# Mutating a nanobody against a PhzF family protein

The target was a PhzF family phenazine biosynthesis protein from the Terrabacteria group, possibly just one domain of it.

Target sequence: MTDIRVYHVDAFTTEKFGGNAAGVVLGGEFLTEDDMQSIAKELNLPESVFLLPAHDKKADYRVKYFTPTEEVNFCGHATVGLTWLLATELGLAKERSGVVLETKIGHVPVEWHEEKRQGR

Starting nanobody, numbered sequentially along the chain: QVQLQESGGGLVQAGGSLRLSCAASGNISSILAFGWYRQAPGKERELVASIISDTIINYADSVKGRFTISRDNAKNTVYLQMNSLKPEDTAVYYCAAYDLGGGSVTIGRRGSADYWGQGTQVTVSS

Predicted structure:
Amino acid sequence: MTDIRVYHVDAFTTEKFGGNAAGVVLGGEFLTEDDMQSIAKELNLPESVFLLPAHDKKADYRVKYFTPTEEVNFCGHATVGLTWLLATELGLAKERSGVVLETKIGHVPVEWHEEKRQGR
Amino acid sequence: QVQLQESGGGLVQAGGSLRLSCAASGNISSILAFGWYRQAPGKERELVASIISDTIINYADSVKGRFTISRDNAKNTVYLQMNSLKPEDTAVYYCAAYDLGGGSVTIGRRGSADYWGQGTQVTVSS
């Protein structure tokens, strides 16, 4: 039995833009889409992202995105929250520089940088 | 602060039924989920059933088909209907609540809930 882990992730905020929070759900591979929608409604955050097993070997994970009322094809804000969580709380930054996500809009590579150097 | 109060435990013959209740009070606005756990003497505490929101329900394999978890939001009460009880179901049963106000929750086998009731004894005689 896999635990279900739910995170309220506050993205980096500039005060004036609000709405930076995202829900991130791990261990939800047994959830139906209706279940995912119900969780997203209960969380009532702008978007929530669900981490699921990938269907093909070219992706590390599959993801689905929900607002409180409907599924959307992709959400950059929630993806940032997810990738931060994967890199830090799940420790993937110790093993690799990024992951490939299977989404409804295709395979999306995401990367993180160990030094946080932002020369660009 | 959340308080959980269990009731409904007791002694019952094998094959019988009991209904446990857990009344939640206090600041419950950020509670995402409730669970029922049990602990038999000499064993680790184990998840019996969980309910996330109102609709996402999970059962331990050993109780599936015999136990039903439900929630009455108007009364802030969680129930565990236990049917076809077996001597192996003998344990102290605990109500647990998961509070997302701390930024994360894990619902599952290890019992990482934020609030716990005092427990109620269920004894099933053969």
């Amino acid at each position: 039995m896999t635990d279900i882990r739910v995170y309220h992730v506050d993205a980096f905020t500039t005060e004036k833009f609000g709405g930076n929070a995202a829900g991130v759900v791990l261990g939800g591979e047994f959830l139906t889409e209706d279940d995912m929608q119900s969780i997203a409604k209960e969380l009532n955050l702008p978007e929530s992202v669900f981490l699921l097993p990938a269907h093909d070997k070219k992706a590390d994970y599959r993801v689905k995105y929900f607002t409180p009322t409907e599924e959307v094809n992709f959400c950059g804000h929630a993806t940032v929250g997810l990738t931060w969580l994967l890199a830090t709380e799940l420790g993937l930054a110790k093993e690799r520089s990024g992951v490939v996500l299977e989404t409804k809009i295709g395979h999306v590579p995401v990367e993180w940088h160990e030094e946080k150097r932002q020369g660009r | 602060q959340v308080q959980l109060q269990e009731s409904g435990g007791g002694l019952v013959q094998a094959g019988g039924s009991l209904r446990l209740s857990c009344a939640a009070s206090g600041n419950i606005s950020s509670i995402l989920a409730f669970g029922w756990y049990r602990q038999a003497p000499g064993k680790e505490r184990e998840l019996v059933a969980s309910i996330i929101s109102d609709t996402i329900i999970n059962y331990a394999d050993s109780v599936k088909g015999r136990f039903t978890i439900s929630r009455d939001n108007a009364k802030n009460t969680v129930y565990l209907q236990m049917n076809s009880l077996k001597p192996e179901d003998t344990a102290v049963y605990y109500c647990a609540a998961y509070d997302l106000g701390g930024g994360s929750v894990t619902i599952g086998r290890r019992g990482s809930a934020d609030y716990w009731g005092q427990g109620t004894q269920v004894t099933v005689s053969s």

All structures and effects described here came from computational prediction rather than measurement, and real binding may differ.

## Gly103Pro + Ser104Gly

In the nanobody's CDR3, Gly103 made a backbone-to-backbone hydrogen bond with the target's His8, and Ser104 rested against the target's Tyr7. The predicted affinity of this design came out far behind the parent sequence, here the starting nanobody. No reliable binding pose emerged. Proline lacks a backbone NH and restricts the chain, while glycine gives up the side chain, so either mutation could have upset this pairing.

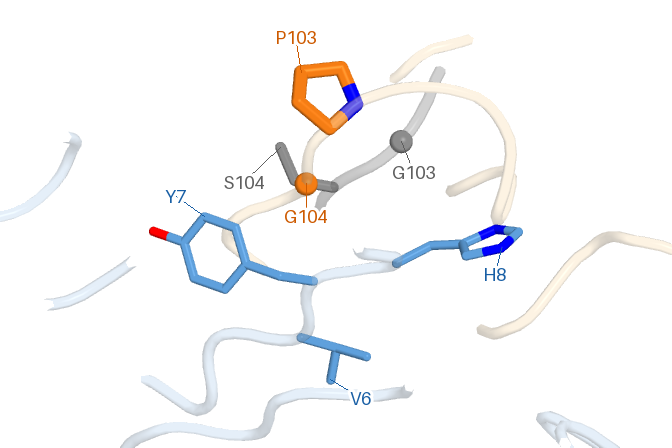
Gly103Pro + Ser104Gly near target Val6, Tyr7 and His8, with old side chains in gray, new ones in orange and target residues in blue. The close-ups each come from a single predicted structure, whose polar contacts are dashed; the description keeps to bonds found in a majority of the models.

## Gly103Met

Gly103, the backbone partner of target His8, was now changed alone. The prediction was that methionine would render the binder far less potent than the parent sequence. The complex could not be modelled with confidence. A long side chain may not have fitted here, or the loop may have relied on glycine's flexibility.

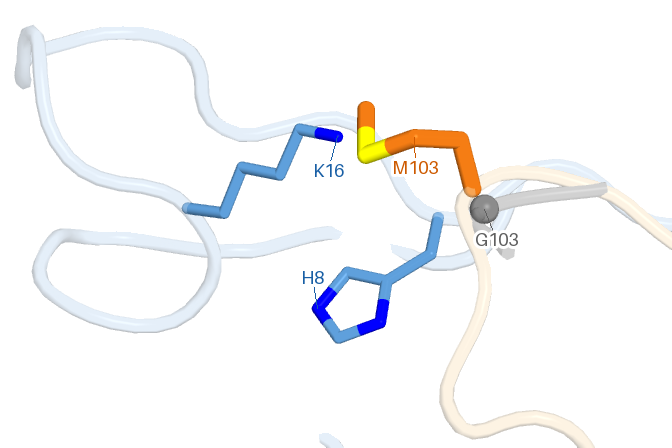
Gly103Met with target His8 and Lys16.

## Ser53Thr + Ile56Thr

In CDR2, Ser53 lay against target Glu42 and Ile56 against Asp35 and Ile39, all helical residues. With both mutations, binding was expected to drop sharply from the parent sequence. The pose became uncertain. One mutation added a branching methyl group and the other removed hydrophobic surface, and this design could not separate their effects.

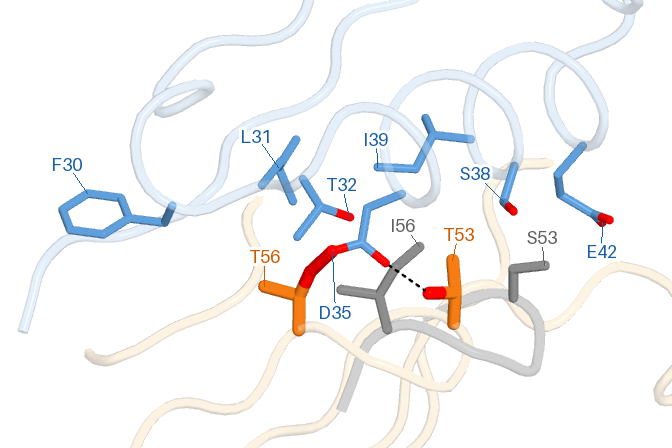
Ser53Thr + Ile56Thr with target Asp35, Ser38, Ile39, Glu42 and nearby residues.

## Thr106Leu + Ile107Arg

Thr106 in CDR3 contacted target Asp3 and Arg5, while Ile107 paired its backbone with target Ile4. In the model, this design ended up binding far worse than the parent sequence, with no dependable placement on the target. Both original residues were beta-branched, a shape that favors an extended backbone, and losing that may have weakened the pairing. Arginine also brought a charge near hydrophobic Ile4.

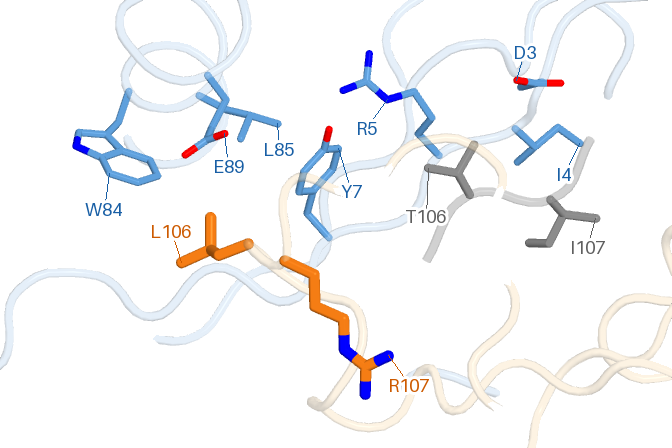
Thr106Leu + Ile107Arg laid onto the parent's pose, with target Asp3, Ile4, Arg5 and surrounding residues.

## Thr106Ser

This mutation took just a methyl group from Thr106, the binder residue lying across target Asp3 and Arg5. The complex was predicted to form far less readily than with the parent sequence, and no trustworthy pose was found. Since serine kept the hydroxyl, the methyl probably mattered, either for packing or for holding the backbone extended.

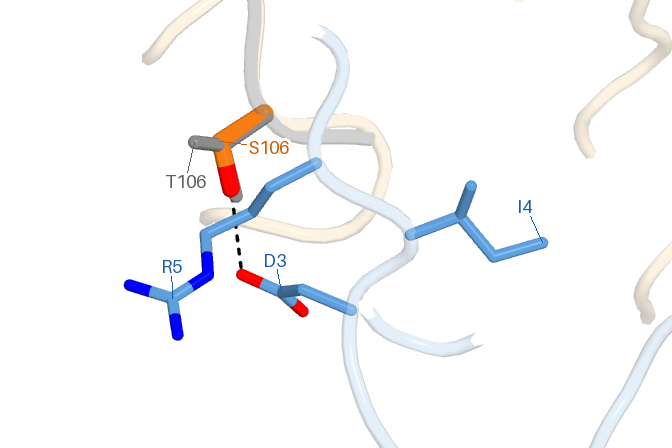
Thr106Ser with target Asp3, Ile4 and Arg5.

## Gly103Ser + Val105Trp

Gly103 hydrogen bonded to the backbone of target His8. Val105, also in CDR3, both paired with the backbone of target Val6 and packed against that residue. Predicted affinity fell far behind the parent sequence, and the model could not settle on a binding mode. Tryptophan may have been too bulky for valine's place, though the serine could also have contributed.

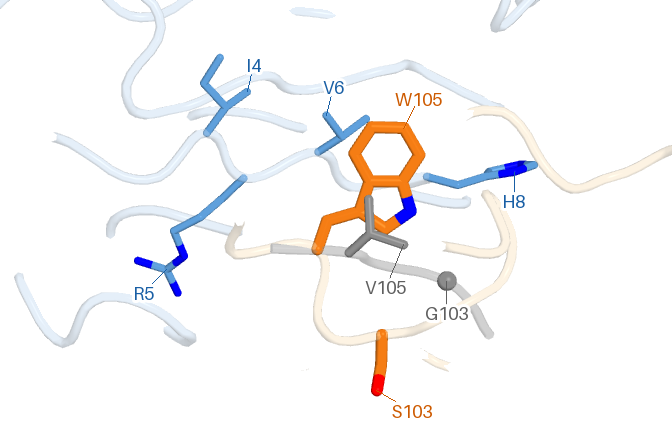
Gly103Ser + Val105Trp laid onto the parent's pose, with target Ile4, Arg5, Val6 and His8.

## Arg110Ser

Arg110 in CDR3 had no consistent contact with the target. Swapping it for serine was predicted to make the binder more potent than the parent sequence. Ser110 hydrogen bonded to target Asp3 through both its backbone and its side chain. Arginine might seem the natural partner for an aspartate, but the short hydroxyl side chain was apparently better placed to reach it. This design became the parent sequence.

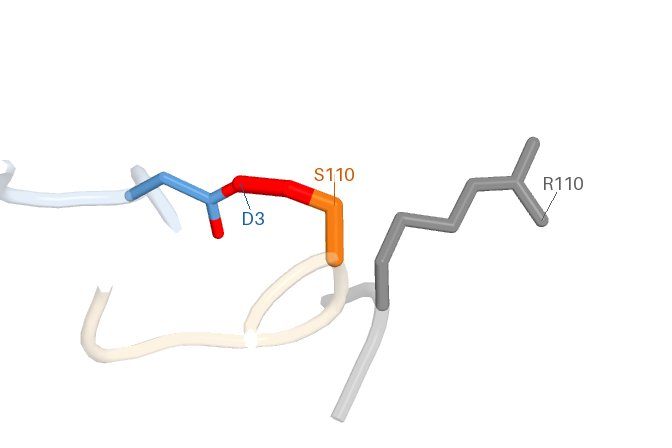
Arg110Ser with target Asp3.

## Thr106Asp + Gly108Val

Thr106 sat against target Asp3 and Arg5, and its CDR3 neighbor Gly108 only grazed target Met1 and Asp3. Binding was expected to decrease greatly relative to the parent sequence. No convincing pose remained. Aspartate might have paired with Arg5, but it also risked repulsion from Asp3 and lacked threonine's branching. Valine may separately have strained a bend that glycine allowed.

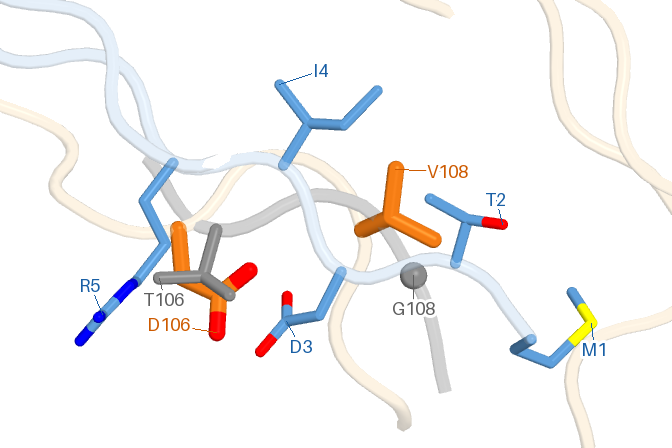
Thr106Asp + Gly108Val with target Met1 through Arg5.

## Ile107Leu + Arg109Leu

These CDR3 residues bound through their backbones, Ile107 to target Ile4 and Arg109 to target Asp3. The double-leucine design ended up with far worse predicted binding than the parent sequence. Both hydrogen bonds survived, and the binder's Arg71 gained a salt bridge to target Glu42, but Val105 lost its packing against target Val6. Losing the beta branch at 107 may have shifted the strand, although these contacts hardly explained so large a drop.

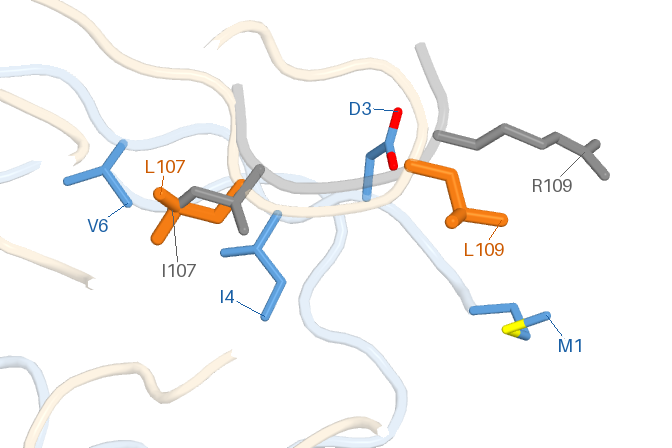
Ile107Leu + Arg109Leu with target Met1, Asp3, Ile4 and Val6.

## Ser53Leu

Ser53 in CDR2 touched Glu42 on the target helix. With leucine there, the modelled complex formed far less readily than with the parent sequence, and its geometry was unreliable. A larger, nonpolar side chain probably crowded the helix beside a charged residue.

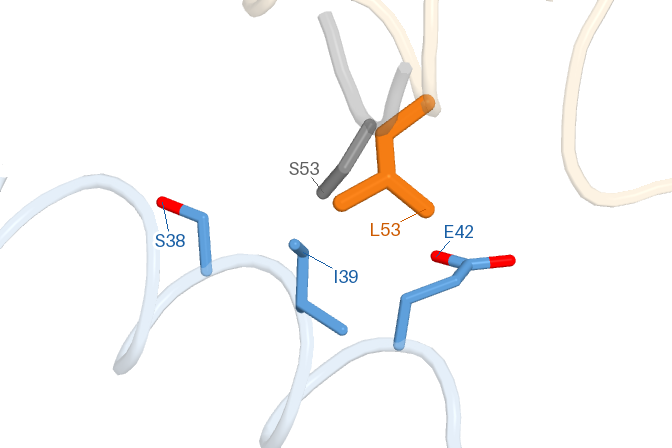
Ser53Leu with target Ser38, Ile39 and Glu42.

## Thr55Ile + Ile56Thr

In CDR2, Thr55 only skimmed target Asp35 and Ser38, whereas Ile56 contacted target Leu31, Asp35 and Ile39. This design's predicted affinity came out ahead of the parent sequence.

Ile55 now packed against Asp35 and Ser38, while Thr56 just brushed target Phe30. Elsewhere on the binder, Asn58 gained a hydrogen bond to the backbone of target Thr2, Arg71 formed a salt bridge with target Glu42, and Leu47 lost contact with target Met1. Moving the hydrophobic bulk one position along may have seated the loop better on the helix. Both mutations were carried forward.

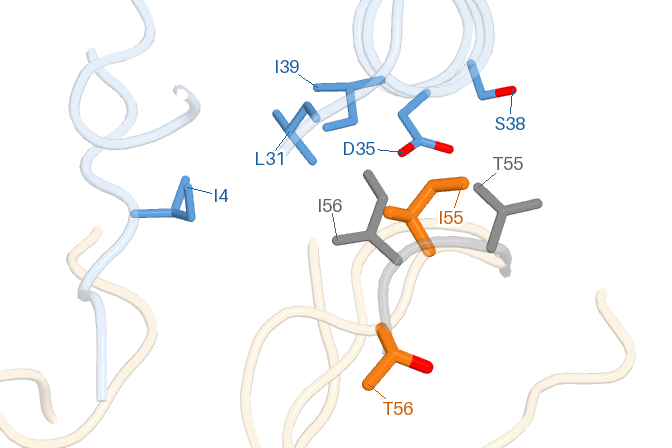
Thr55Ile + Ile56Thr with target Ile4, Leu31, Asp35, Ser38 and Ile39.

## Leu100Val + Gly103Ser

Leu100 in CDR3 lay against target Val6 and His8, and Gly103 paired with the His8 backbone. The mutations were predicted to leave the binder less potent than the parent sequence. Val100 kept Val6 but traded His8 for target Leu43, and Ser103 preserved the backbone hydrogen bond. Serine was thus compatible with the pose, though the cost could have come from it or from valine's shorter reach.

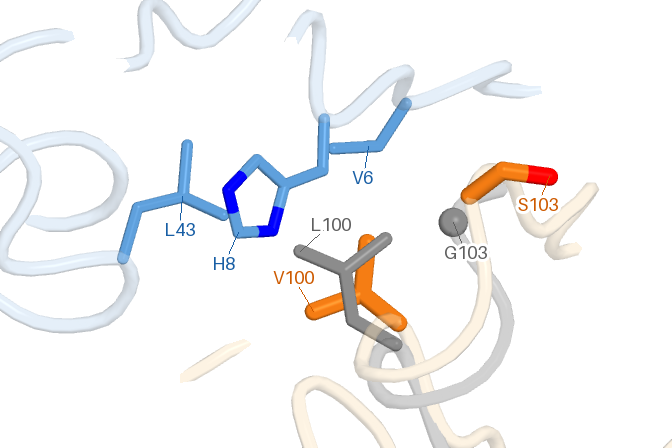
Leu100Val + Gly103Ser with target Val6, His8 and Leu43.

## Ser53Thr

Ser53, still beside target Glu42, was changed to threonine on its own. Binding was expected to fall far below that of the parent sequence, and the model lost confidence in the pose. With the hydroxyl retained, the extra methyl was the likely problem, suggesting a tight fit against the helix.

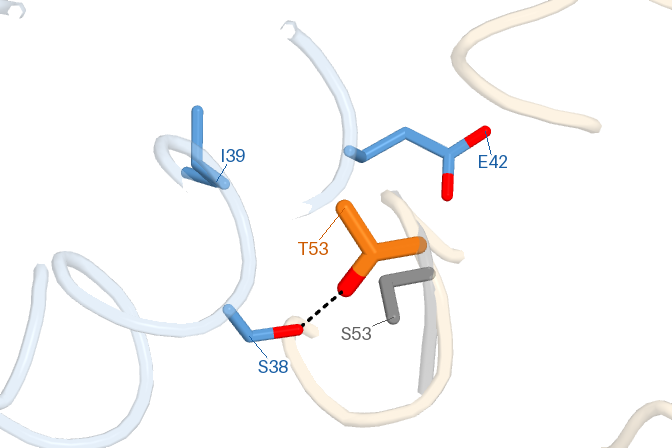
Ser53Thr with target Ser38, Ile39 and Glu42.

## Ile107Val + Arg109Pro

Ile107 and Arg109 made backbone hydrogen bonds to target Ile4 and Asp3, respectively. With this pair of mutations, the binder ended up binding better than the parent sequence in the prediction.

Val107 kept the Ile4 pairing. Pro109 gave up the Asp3 bond and instead nestled against target Met1 and Thr2. The binder's Leu47 regained Met1, and Ser53 now touched and hydrogen bonded to target Ser38, while the Asn58 hydrogen bond and Arg71 salt bridge disappeared. Valine preserved the beta branch and proline may have stiffened the loop, but neither was tested alone. This became the new parent sequence.

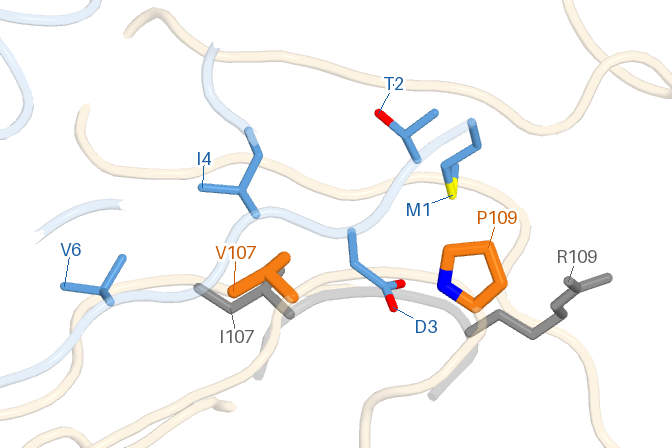
Ile107Val + Arg109Pro with target Met1 through Ile4, and Val6.

## Ser104Ala

Ser104 in CDR3 rested against target Tyr7. The alanine design was predicted to form the complex about as readily as the parent sequence. Ala104 made the same contact, so the hydroxyl seemed dispensable. The mutation was not kept.

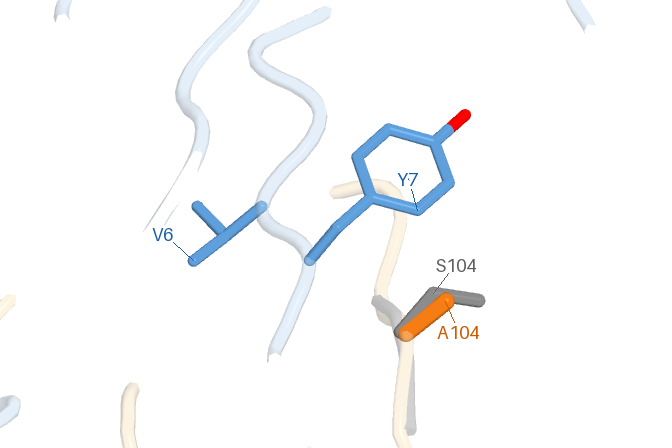
Ser104Ala with target Val6 and Tyr7.

## Ser53Thr + Ile55Thr

Ser53 hydrogen bonded to target Ser38 and touched Ser38 and Glu42, while Ile55 covered target Asp34, Asp35 and Ser38. Predicted affinity came out behind the parent sequence.

Thr53 kept the hydrogen bond and packed against target Ile39 and Glu42. Thr55 made only glancing contact with Asp35 and Ser38, and the binder's Leu32 lost target Leu43. Threonine could therefore fit at 53 in this background, but its extra bulk, the thinner packing at 55, or both probably carried a cost.

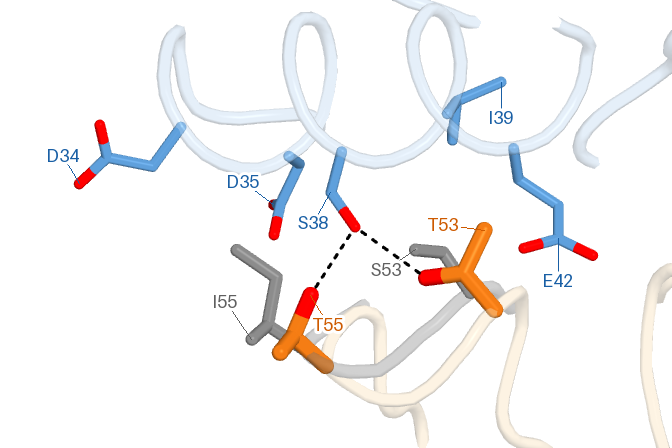
Ser53Thr + Ile55Thr with target Asp34, Asp35, Ser38, Ile39 and Glu42.

## Tyr59Asp + Leu100Thr

Tyr59 in CDR2 had only marginal contact with target Met1, and Leu100 leaned on target Val6 and His8. Binding was expected to stay about level with the parent sequence.

Asp59 remained marginal, and Thr100 only brushed target Leu43. CDR2 rearranged: Ile55 traded target Asp34 for Ile39, Ile57 reached target Phe30, and Asn58 bonded to the target's Thr2 backbone. Meanwhile Ile52 lost target Ile4, and Ser53 lost its hydrogen bond to target Ser38. Gains and losses may have cancelled. Neither mutation was kept.

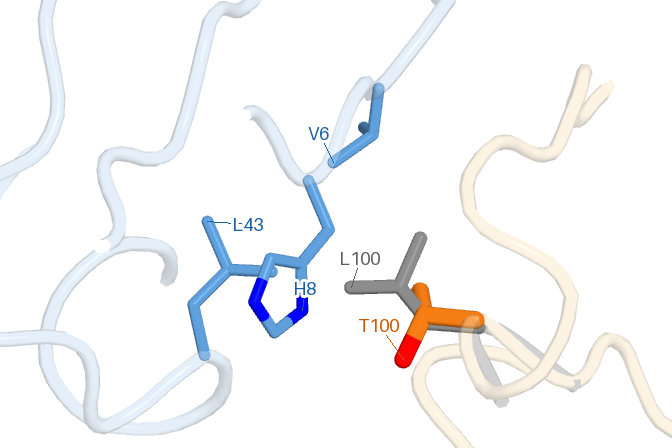
Leu100Thr with target Val6, His8 and Leu43.

## Leu100Ile + Ser104Arg

Leu100 contacted target Val6 and His8, and Ser104 contacted target Tyr7. These mutations were predicted to make the binder far less potent than the parent sequence, and no credible pose was obtained. Because valine and threonine at 100 had both allowed a pose, the long, charged arginine was the likelier cause, though isoleucine could not be excluded.

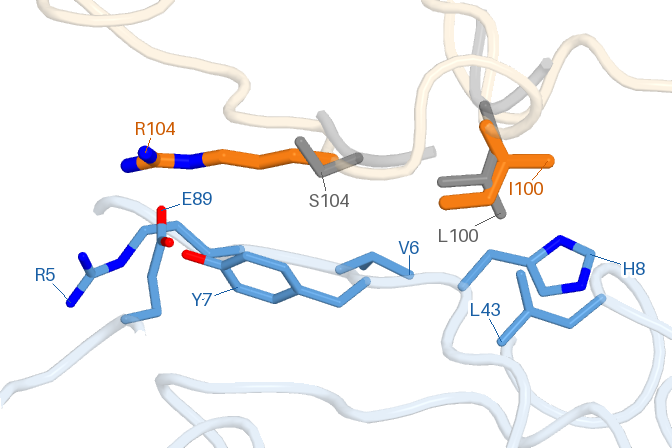
Leu100Ile + Ser104Arg with target Arg5 through His8, Leu43 and Glu89.

## The best design

The best design carried Thr55Ile + Ile56Thr + Ile107Val + Arg109Pro + Arg110Ser. It was predicted to bind far better than the starting nanobody, with a confidently modelled interface. In that model, Thr56 also contacted and hydrogen bonded to target Asp35.

Final sequence: QVQLQESGGGLVQAGGSLRLSCAASGNISSILAFGWYRQAPGKERELVASIISDITINYADSVKGRFTISRDNAKNTVYLQMNSLKPEDTAVYYCAAYDLGGGSVTVGPSGSADYWGQGTQVTVSS

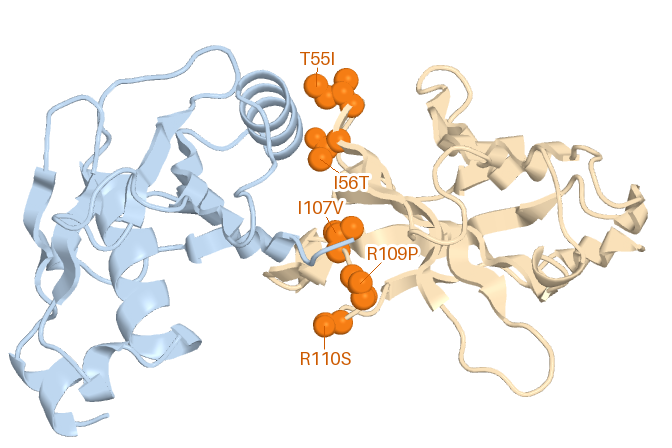
The whole final complex, with the target in pale blue, the binder in pale orange and side chains that differ from the start as orange spheres.

## What this target wants from a binder

The predictions favored an extended CDR3 running along the target's N-terminal strand, with binder positions 103, 105 and 107 pairing their backbones with His8, Val6 and Ile4. That stretch did best with glycine at 103, a small residue at 104, and beta-branched residues from 105 to 107, particularly threonine at 106. Beyond it, the preferred design had proline at 109 against target Met1 and Thr2, and serine at 110 for hydrogen bonding to Asp3.

On the target helix, the predictions favored a small serine at binder position 53 facing Ser38 and Glu42, and isoleucine at 55 together with threonine at 56 around Asp35. The binder's Leu32, Leu47, Ile52 and Leu100 added hydrophobic contacts, although Leu100 could be replaced by threonine, alongside Tyr59Asp, at little predicted cost.

The clearest things to avoid, by these predictions, were enlarging position 53, putting a long side chain at 103, and trimming Thr106 to serine. Bulky or charged replacements from 104 to 107 also looked risky, though they were only tested in pairs with other mutations.